The target is a type III secretion protein from Burkholderiaceae, or possibly one domain of it: MSNASEIQACWAVFWFEPWLGTHPSWLEASSPPGWSALMRRGRAACRAGYALWCNHFGLPEYPRSFETFGLDVQTQRPLYLANATHQPGAAVDLGLTVLAGEQRFAAAWVEHKRELLEVATRERWRAAIMRARLRRLPHPWRAFTVGHERSGVDWACADTAGTVGAAWMRIVAESQWPSTWERLRLTLPRDWVAALEALEQGLDSEQVPSSIRQAARIWATRGEPDTGRHSV

The starting binder is a nanobody of 117 residues: QVQLQESGGGLVQPGGSLRLSCAASGSISDIRPMGWYRQAPGKQREPVAISLSSGIELYAEPVKGRFTISRDNAQNKVYLQMNSLKPEDTAVYYCWLFEYPILKSSWGQGTQVTVSS

This is the structural model for those sequences.
Amino acid sequence: MSNASEIQACWAVFWFEPWLGTHPSWLEASSPPGWSALMRRGRAACRAGYALWCNHFGLPEYPRSFETFGLDVQTQRPLYLANATHQPGAAVDLGLTVLAGEQRFAAAWVEHKRELLEVATRERWRAAIMRARLRRLPHPWRAFTVGHERSGVDWACADTAGTVGAAWMRIVAESQWPSTWERLRLTLPRDWVAALEALEQGLDSEQVPSSIRQAARIWATRGEPDTGRHSV
Amino acid sequence: QVQLQESGGGLVQPGGSLRLSCAASGSISDIRPMGWYRQAPGKQREPVAISLSSGIELYAEPVKGRFTISRDNAQNKVYLQMNSLKPEDTAVYYCWLFEYPILKSSWGQGTQVTVSS
């Protein structure tokens, strides 16, 4: 049961304090020069620091609609969980669900099991299999749909749980919450987003509404209690 | 653990002014979003003004132009200047601090503001 005032605060923080959710890989790659010094000073300096941050990462400073307190809490639930602690795990869960539904991985189980265990526990993989059996989540790139060619592109970076999940997060965000992807991408490891952007022309952003709802549902289930685990 | 202490409430006539103050103490590692909520009798607690660490200030529609939030980041204090007060502003005013990423609000004890003749 969500607390509406907590969700409204999460939205304001998501938009106007993007550094709080930013995955460290972005700052390791390129820090906004002088930002830290500005943020330690008074309000005018902090406001300039926000503008500096937005310019550095290509973020609009204001949402298209500035009605933060009237936002639809139910449709934006996955968005208000946007931070570097939760979003990479949610991307992996989305990606694992896609991959668990792909027949090509049944034949390559040993190799993909090793790769998947580096990014997920056995429990998360089993949950992905169960989700895919109940309702398949399609691959987000057109190259993996029937009748499309896969040649001429290095799909190794794109066909991983993290990158597949990031692609679905972008599809959901651009469909449901216009103008939010620019901030959301910063909550994910930079190399997942780079792989997605390198191949964005092949992204199937015209997914059917039931698939978008399924992806959003998987995304929103982050934070479920850890059932079946006991402390010693 | 963050503790919030409000002051500055009281009784004032319509058209009057009050200035609320809130000091945050305890384990605060960085500047956090702070602000003010209010709760009138029989109503839900609602946001009034929020000061984000980015310097952005957000106001509820009924108070825009009349209330001004400000903060002193060095002392972890937030203030609410309330001008042109109306009877409908009568409420308990709560200092608020938001802890990210645990997504937890911390609340003060509240200070009563009463606007009446």
């Amino acid at each position: 049961m969500s607390n509406a005032s907590e969700i409204q605060a999460c939205w304001a923080v998501f938009w106007f304090e993007p550094w709080l959710g930013t995955h460290p890989s972005w700052l390791e790659a390129s820090s906004p020069p002088g930002w830290s010094a500005l943020m330690r000073r008074g309000r005018a300096a902090c406001r300039a620091g926000y503008a500096l941050w937005c310019n550095h990462f290509g973020l609009p400073e204001y949402p298209r609609s500035f009605e933060t307190f009237g936002l639809d809490v139910q449709t934006q639930r996955p968005l208000y969980l946007a931070n570097a602690t939760h979003q990479p795990g949610a991307a992996v869960d989305l990606g694992l669900t896609v991959l668990a539904g792909e027949q090509r991985f049944a034949a390559a189980w040993v190799e993909h099991k090793r790769e998947l265990l580096e990014v997920a526990t056995r429990e998360r993989w089993r949950a992905a299999i169960m989700r895919a059996r109940l309702r398949r989540l399609p691959h987000p790139w057109r190259a993996f749909t029937v009748g499309h060619e896969r040649s001429g592109v290095d799909w190794a970076c794109a066909d991983t749980a993290g990158t597949v999940g990031a692609a679905w997060m972008r599809i959901v965000a651009e469909s449901q919450w216009p103008s939010t992807w620019e901030r959301l991408r910063l909550t994910l490891p930079r190399d997942w987003v780079a792989a997605l952007e390198a191949l964005e022309q092949g992204l199937d952003s015209e997914q059917v509404p039931s698939s978008i709802r399924q992806a959003a549902r998987i995304w929103a289930t982050r934070g479920e209690p850890d059932t079946g685990r006991h402390s010693v | 653990q963050v503790q919030l202490q409000e002051s500055g409430g009281g009784l004032v006539q319509p058209g009057g002014s009050l200035r609320l103050s809130c000091a945050a103490s305890g384990s605060i590692s960085d500047i956090r979003p702070m602000g003010w909520y209010r709760q009138a009798p029989g109503k839900q607690r609602e946001p009034v003004a929020i000061s984000l660490s980015s310097g952005i200030e957000l106001y509820a529609e009924p108070v825009k132009g009349r209330f001004t939030i400000s903060r002193d980041n060095a002392q972890n204090k937030v203030y609410l200047q309330m001008n042109s007060l109306k009877p409908e502003d009568t409420a308990v005013y709560y200092c608020w601090l938001f802890e990210y990423p645990i997504l937890k609000s911390s609340w003060g004890q509240g200070t009563q503001v009463t606007v009446s003749s």

The site is mostly helical, with greasy target residues such as Val13, Phe16 and Leu20 alongside the charged Glu17 and Arg43. The nanobody, numbered sequentially along its chain, meets it mainly through the CDR2 and CDR3 loops. Every structure and outcome here is computed, and none is measured. Each trial adds mutations to the current lead, the best design so far, and is compared with it.

What happens with isoleucine in place of Leu58 and lysine in place of Tyr100? The modelled interaction gets weaker. In the starting design, Leu58 in CDR2 rests against the target's Phe16 and Phe69, while Tyr100 in CDR3 lies on its Leu20 and Asn83. Either mutation could disturb that greasy packing, but the variant has no reliable placement to inspect.

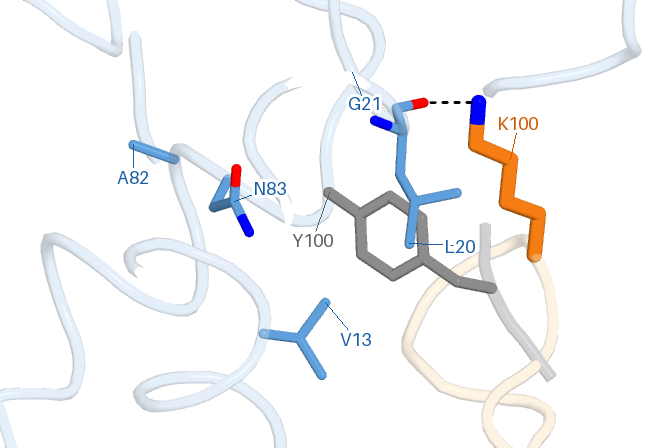
Lysine in place of Tyr100 near target Leu20 and Asn83, with the old side chain gray, the new one orange and target residues blue. Dashes in these pictures mark polar contacts in a single prediction; the text goes by what most predictions agree on, which may be fewer bonds.

How about threonine in place of Ser54 and isoleucine in place of Tyr59, both in CDR2? The modelled interaction weakens sharply, and the docking becomes uncertain. Ser54 sits against the target's Trp19 and Tyr50, hydrogen bonding to the backbones of Phe16 and Arg47, whereas Tyr59 only grazes target Phe69. An extra methyl group may crowd so snug a spot.

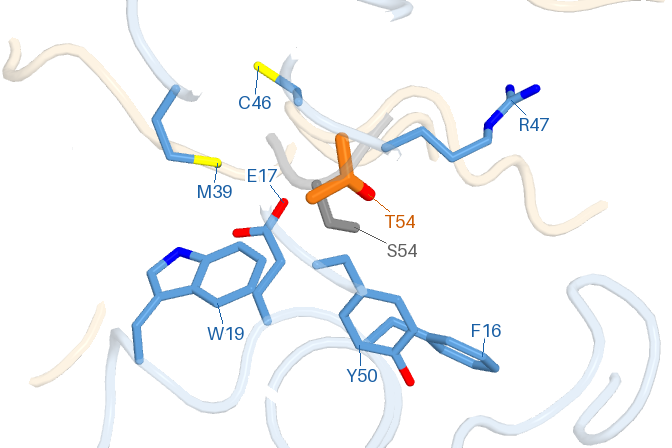
Threonine in place of Ser54, among target Phe16, Trp19, Arg47 and Tyr50.

What about valine in place of Ile56, serine in place of Tyr100 and tyrosine in place of Leu103? This gives a much weaker modelled interaction, with no dependable binding position. Ile56 in CDR2 nestles among the target's Phe16, Arg47, Tyr50 and Tyr62, while Leu103 in CDR3 makes little contact. Shrinking residues 56 and 100 together plausibly gives up too much buried surface.

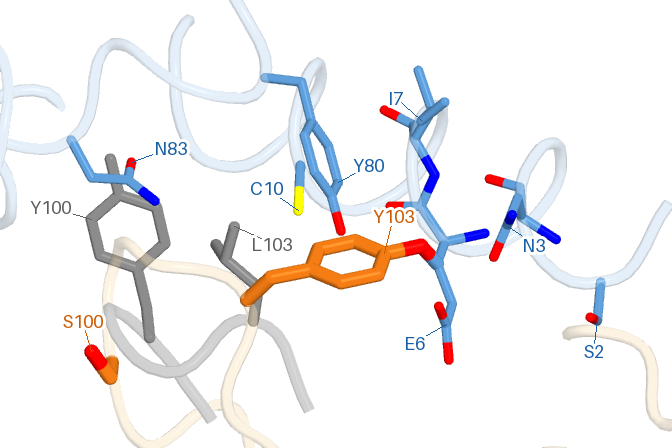
Tyrosine in place of Leu103 and serine in place of Tyr100, with target Glu6, Tyr80 and Asn83.

And isoleucine in place of Leu58, paired with phenylalanine in place of Tyr100? The modelled interaction is far weaker. Phenylalanine removes only a hydroxyl from the ring that meets target Leu20 and Asn83, while isoleucine moves a branch nearer the backbone and may fit target Phe16 less well. Without a trustworthy complex, that remains a guess.

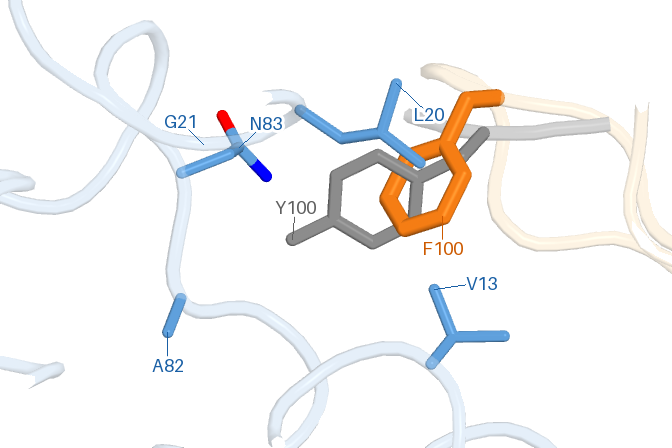
Phenylalanine in place of Tyr100, beside target Val13, Leu20 and Asn83.

Does leucine in place of Gly55 go with phenylalanine in place of Tyr100? The modelled interaction again weakens greatly, and the docking is unresolved. Gly55 in CDR2 hydrogen bonds to target Arg43 through its backbone. Glycine allows turns that other residues find strained, so leucine could distort the loop, though the phenylalanine may share the blame. The starting design remains the current lead.

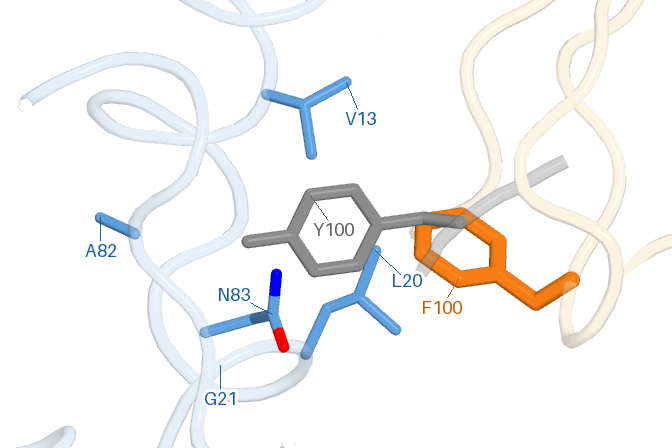
Phenylalanine in place of Tyr100 near target Leu20 and Asn83, with the variant overlaid on the earlier pose.

What follows from phenylalanine in place of Glu57 and arginine in place of Lys104? The modelled interaction gets stronger, and this becomes the current lead. Glu57 in CDR2 formed a salt bridge with target Arg43, and the new ring packs against that arginine, a common pairing for aromatics. In CDR3, Arg104 makes no lasting contact where lysine brushed target Glu6, and the binder's Ser105 loses its hydrogen bond to that glutamate. These contacts do not readily explain the gain.

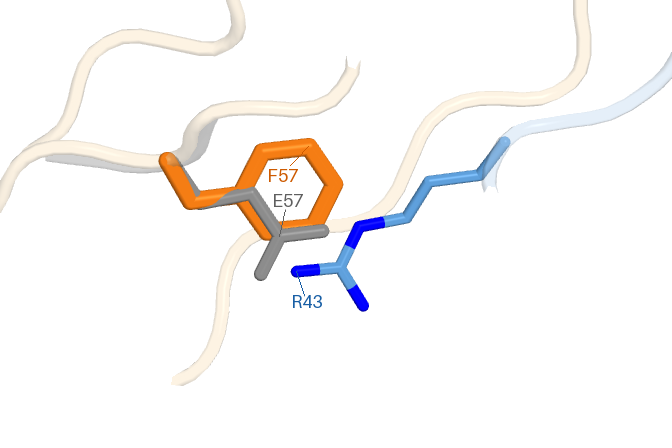
Phenylalanine in place of Glu57, next to target Arg43.

What if the new lead takes threonine in place of Ser54, glutamate in place of Ile56 and phenylalanine in place of Tyr100? A far weaker modelled interaction results, with no credible docking. Ile56 lies against the target's Phe16, Arg47 and Tyr50, where burying a charge is likely costly despite the arginine. The other two mutations have also appeared in weaker variants.

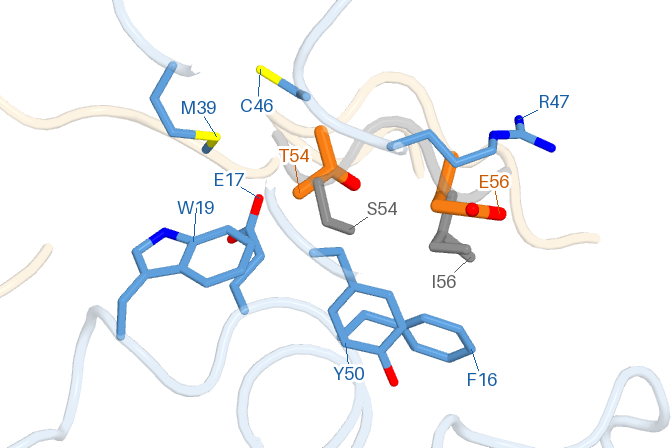
Threonine in place of Ser54 and glutamate in place of Ile56, among target Phe16, Arg47 and Tyr50.

How do glutamine in place of Gly55 and glutamate in place of Tyr100 fare? They leave the modelled interaction much weaker and the placement unclear. Gly55 now just skims the target's Arg43, Cys46 and Arg47, so its value may lie in loop shape. Tyr100 covers target Val13 and Leu20, which offer a carboxylate no partner.

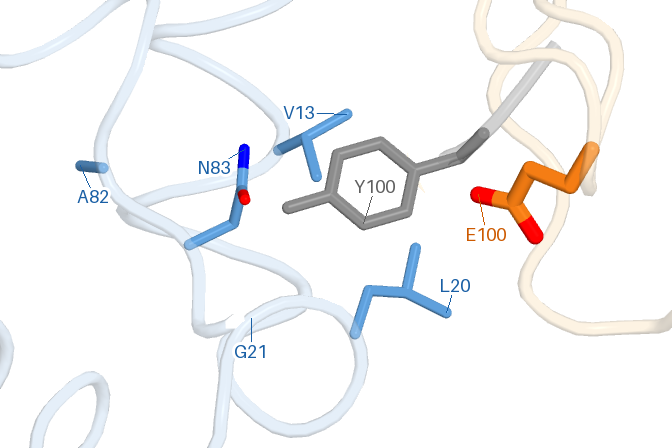
Glutamate in place of Tyr100 near target Val13 and Leu20, with the variant overlaid on the earlier pose.

What comes of methionine in place of Phe57 and tryptophan in place of Leu103? The modelled interaction weakens considerably. Methionine still leans on target Arg43, tryptophan spreads over Tyr80 through Asn83, which leucine hardly reached, and the binder's Ser105 regains its bond to target Glu6. However, the binder's Pro47 and Ile50 lose target Phe69, and its Leu52 loses Ala12. The bulky ring may gain local packing at the expense of the wider fit.

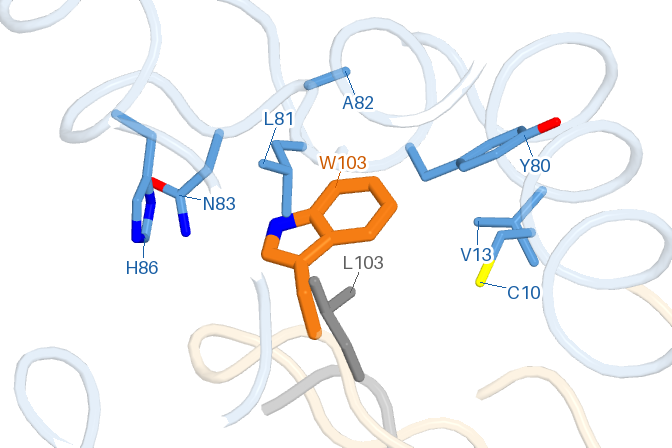
Tryptophan in place of Leu103, beside target Tyr80, Leu81, Ala82 and Asn83.

What about alanine in place of Pro33, glycine in place of Ser53 and glutamate in place of Phe57? The modelled interaction grows stronger, and the current lead takes all three. In CDR1, Ala33 gives up proline's contact with target Val13. Gly53 keeps only the backbone hydrogen bond to target Glu17, and the restored Glu57 scarcely reaches Arg43.

The binder also shifts. Its Arg32 now covers target Val13, its Tyr37 hydrogen bonds to Gln8 instead of Ser5, and its Pro47 moves from Phe69 to Phe66. Smaller, more flexible residues may let it settle differently, though no single mutation can be credited.

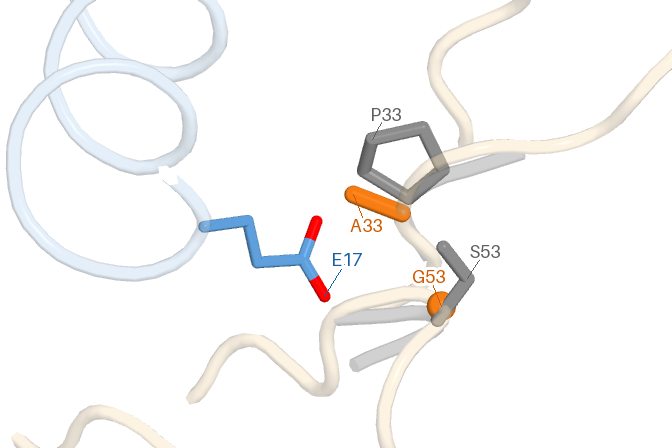
Glycine in place of Ser53 and alanine in place of Pro33 near target Glu17, with the old binder overlaid on the new pose.

How does this lead respond to asparagine in place of Ile56 and serine in place of Trp96? Its modelled interaction gets weaker. Asparagine hydrogen bonds to target Arg64 but abandons isoleucine's packing against Phe16, Cys46 and Tyr50. Trp96 in CDR3 covered target Ser5 and Ala9 and hydrogen bonded to Ser5, while serine holds no contact. Despite some new packing elsewhere, the polar replacements seem poor compensation for two large hydrophobic side chains.

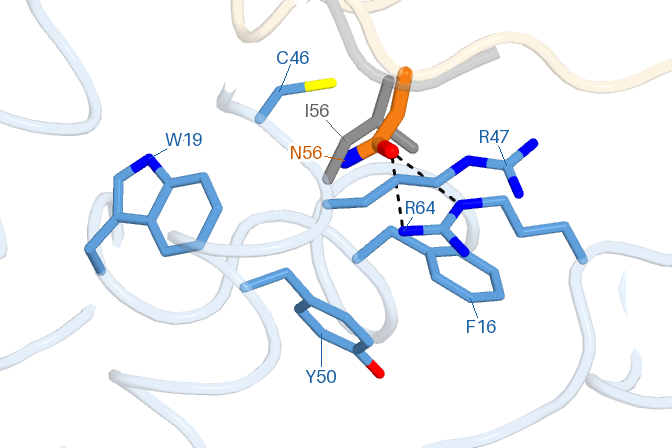
Asparagine in place of Ile56, with target Phe16, Cys46, Tyr50 and Arg64.

And leucine in place of Phe98 with tryptophan in place of Tyr100? The modelled interaction becomes much weaker. In CDR3, Phe98 lay across target Glu6 and Ala9, whereas leucine meets only Cys10. Tryptophan presses on target Leu20 and Asn83, which tyrosine now only brushed. Other contacts come and go, with the binder's Tyr37 losing its bond to target Gln8, so the reshaped loop may unsettle the fit.

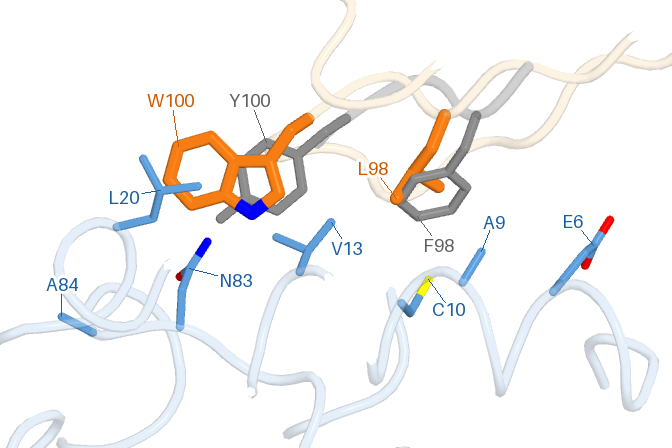
Leucine in place of Phe98 and tryptophan in place of Tyr100, with target Ala9, Cys10, Leu20 and Asn83.

What happens with isoleucine in place of Ser54, valine in place of Leu58 and isoleucine in place of Tyr100? The outcome is a far weaker modelled interaction and no convincing complex. Ser54 now hydrogen bonds to target Glu17 through both backbone and hydroxyl, and isoleucine has no hydroxyl. Valine may also be too short to match Leu58's reach across the target's Ala12, Phe16, Arg64 and Phe66.

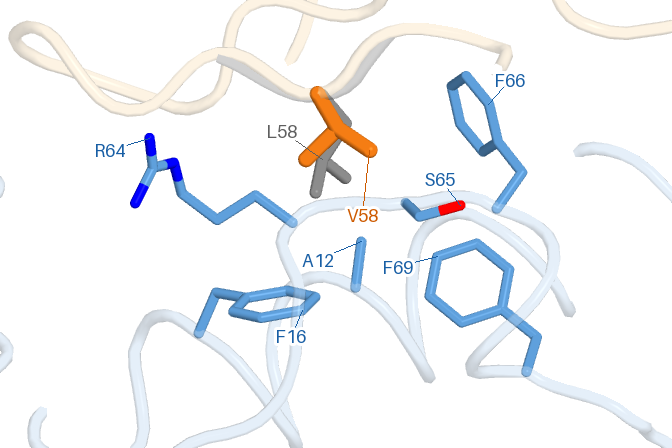
Valine in place of Leu58 near target Phe16 and Phe66, with the variant overlaid on the earlier pose.

What of isoleucine in place of Gly55, alanine in place of Trp96 and threonine in place of Ser105? The modelled interaction weakens steeply, and the docking is in doubt. Isoleucine may strain the CDR2 turn, and alanine cannot cover target Ser5 and Ala9 as tryptophan does. Threonine keeps a hydroxyl, but could crowd the hydrogen bonds Ser105 now makes to target Ser5 and Glu6.

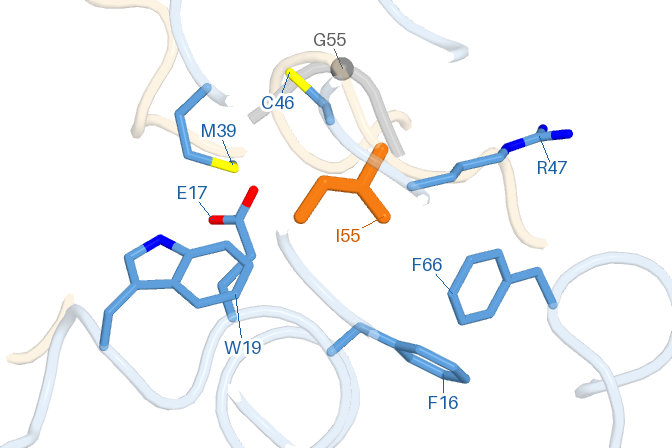
Isoleucine in place of Gly55, near target Phe16, Cys46 and Arg47.

How about leucine in place of Glu99 and arginine in place of Tyr100? The modelled interaction gets stronger, and both join the current lead. Residue 99 has no persistent target contact before or after. Arginine packs against target Asn83 and hydrogen bonds to its backbone, where tyrosine made only glancing contact. The binder's Leu103 also picks up target Cys10, and its Glu57 a bond to Arg47, although Leu58 and Ser105 lose some packing. Arginine's long reach may suit this edge, but the leucine could contribute indirectly.

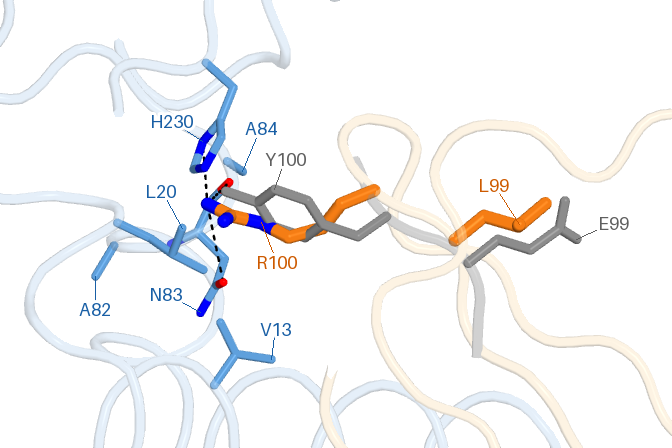
Arginine in place of Tyr100 and leucine in place of Glu99, with target Leu20, Asn83 and Ala84.

That design is the best overall, with a confidently predicted interface and a far stronger modelled interaction than at the start. It carries the new Ala33, Gly53, Leu99, Arg100 and Arg104: QVQLQESGGGLVQPGGSLRLSCAASGSISDIRAMGWYRQAPGKQREPVAISLGSGIELYAEPVKGRFTISRDNAQNKVYLQMNSLKPEDTAVYYCWLFLRPILRSSWGQGTQVTVSS

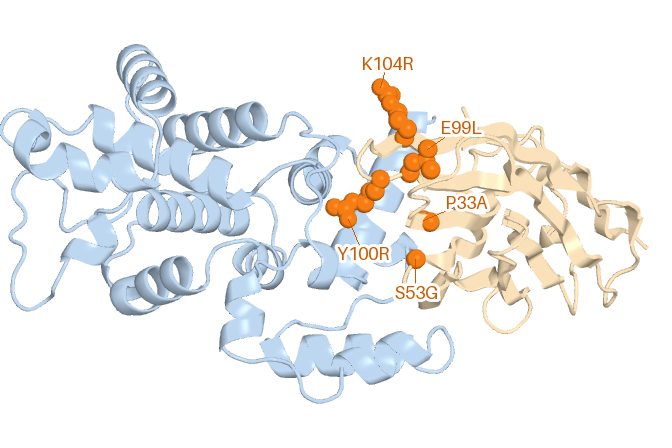
The whole final complex, with the target pale blue, the binder pale orange and side chains that differ from the start as orange spheres.

The predictions favor hydrophobic side chains at the core, with binder Leu52 and Leu58 on target Phe16, Ile56 against Cys46 and Tyr50, and framework Pro47, Ile50 and Ala60 on Phe66. Along the target's first helix, they favor aromatics at binder positions 37, 96 and 98, with Ser105 hydrogen bonding to target Ser5 and Glu6. Polar partners complete the fit: binder Arg32 and Ser54 engage target Glu17, Glu57 forms a salt bridge with Arg43, and Arg100 reaches the backbone of Asn83.

Mutations always came in groups, so the cautions are inferences. The predictions argue against enlarging the binder's Ser54 or Gly55, making Ile56 smaller or polar, swapping Leu58 for isoleucine or valine, shrinking Trp96 or Phe98, and putting a large ring at 103. At position 100, arginine alongside Leu99 is the only replacement tried that appears in a variant with a stronger modelled interaction.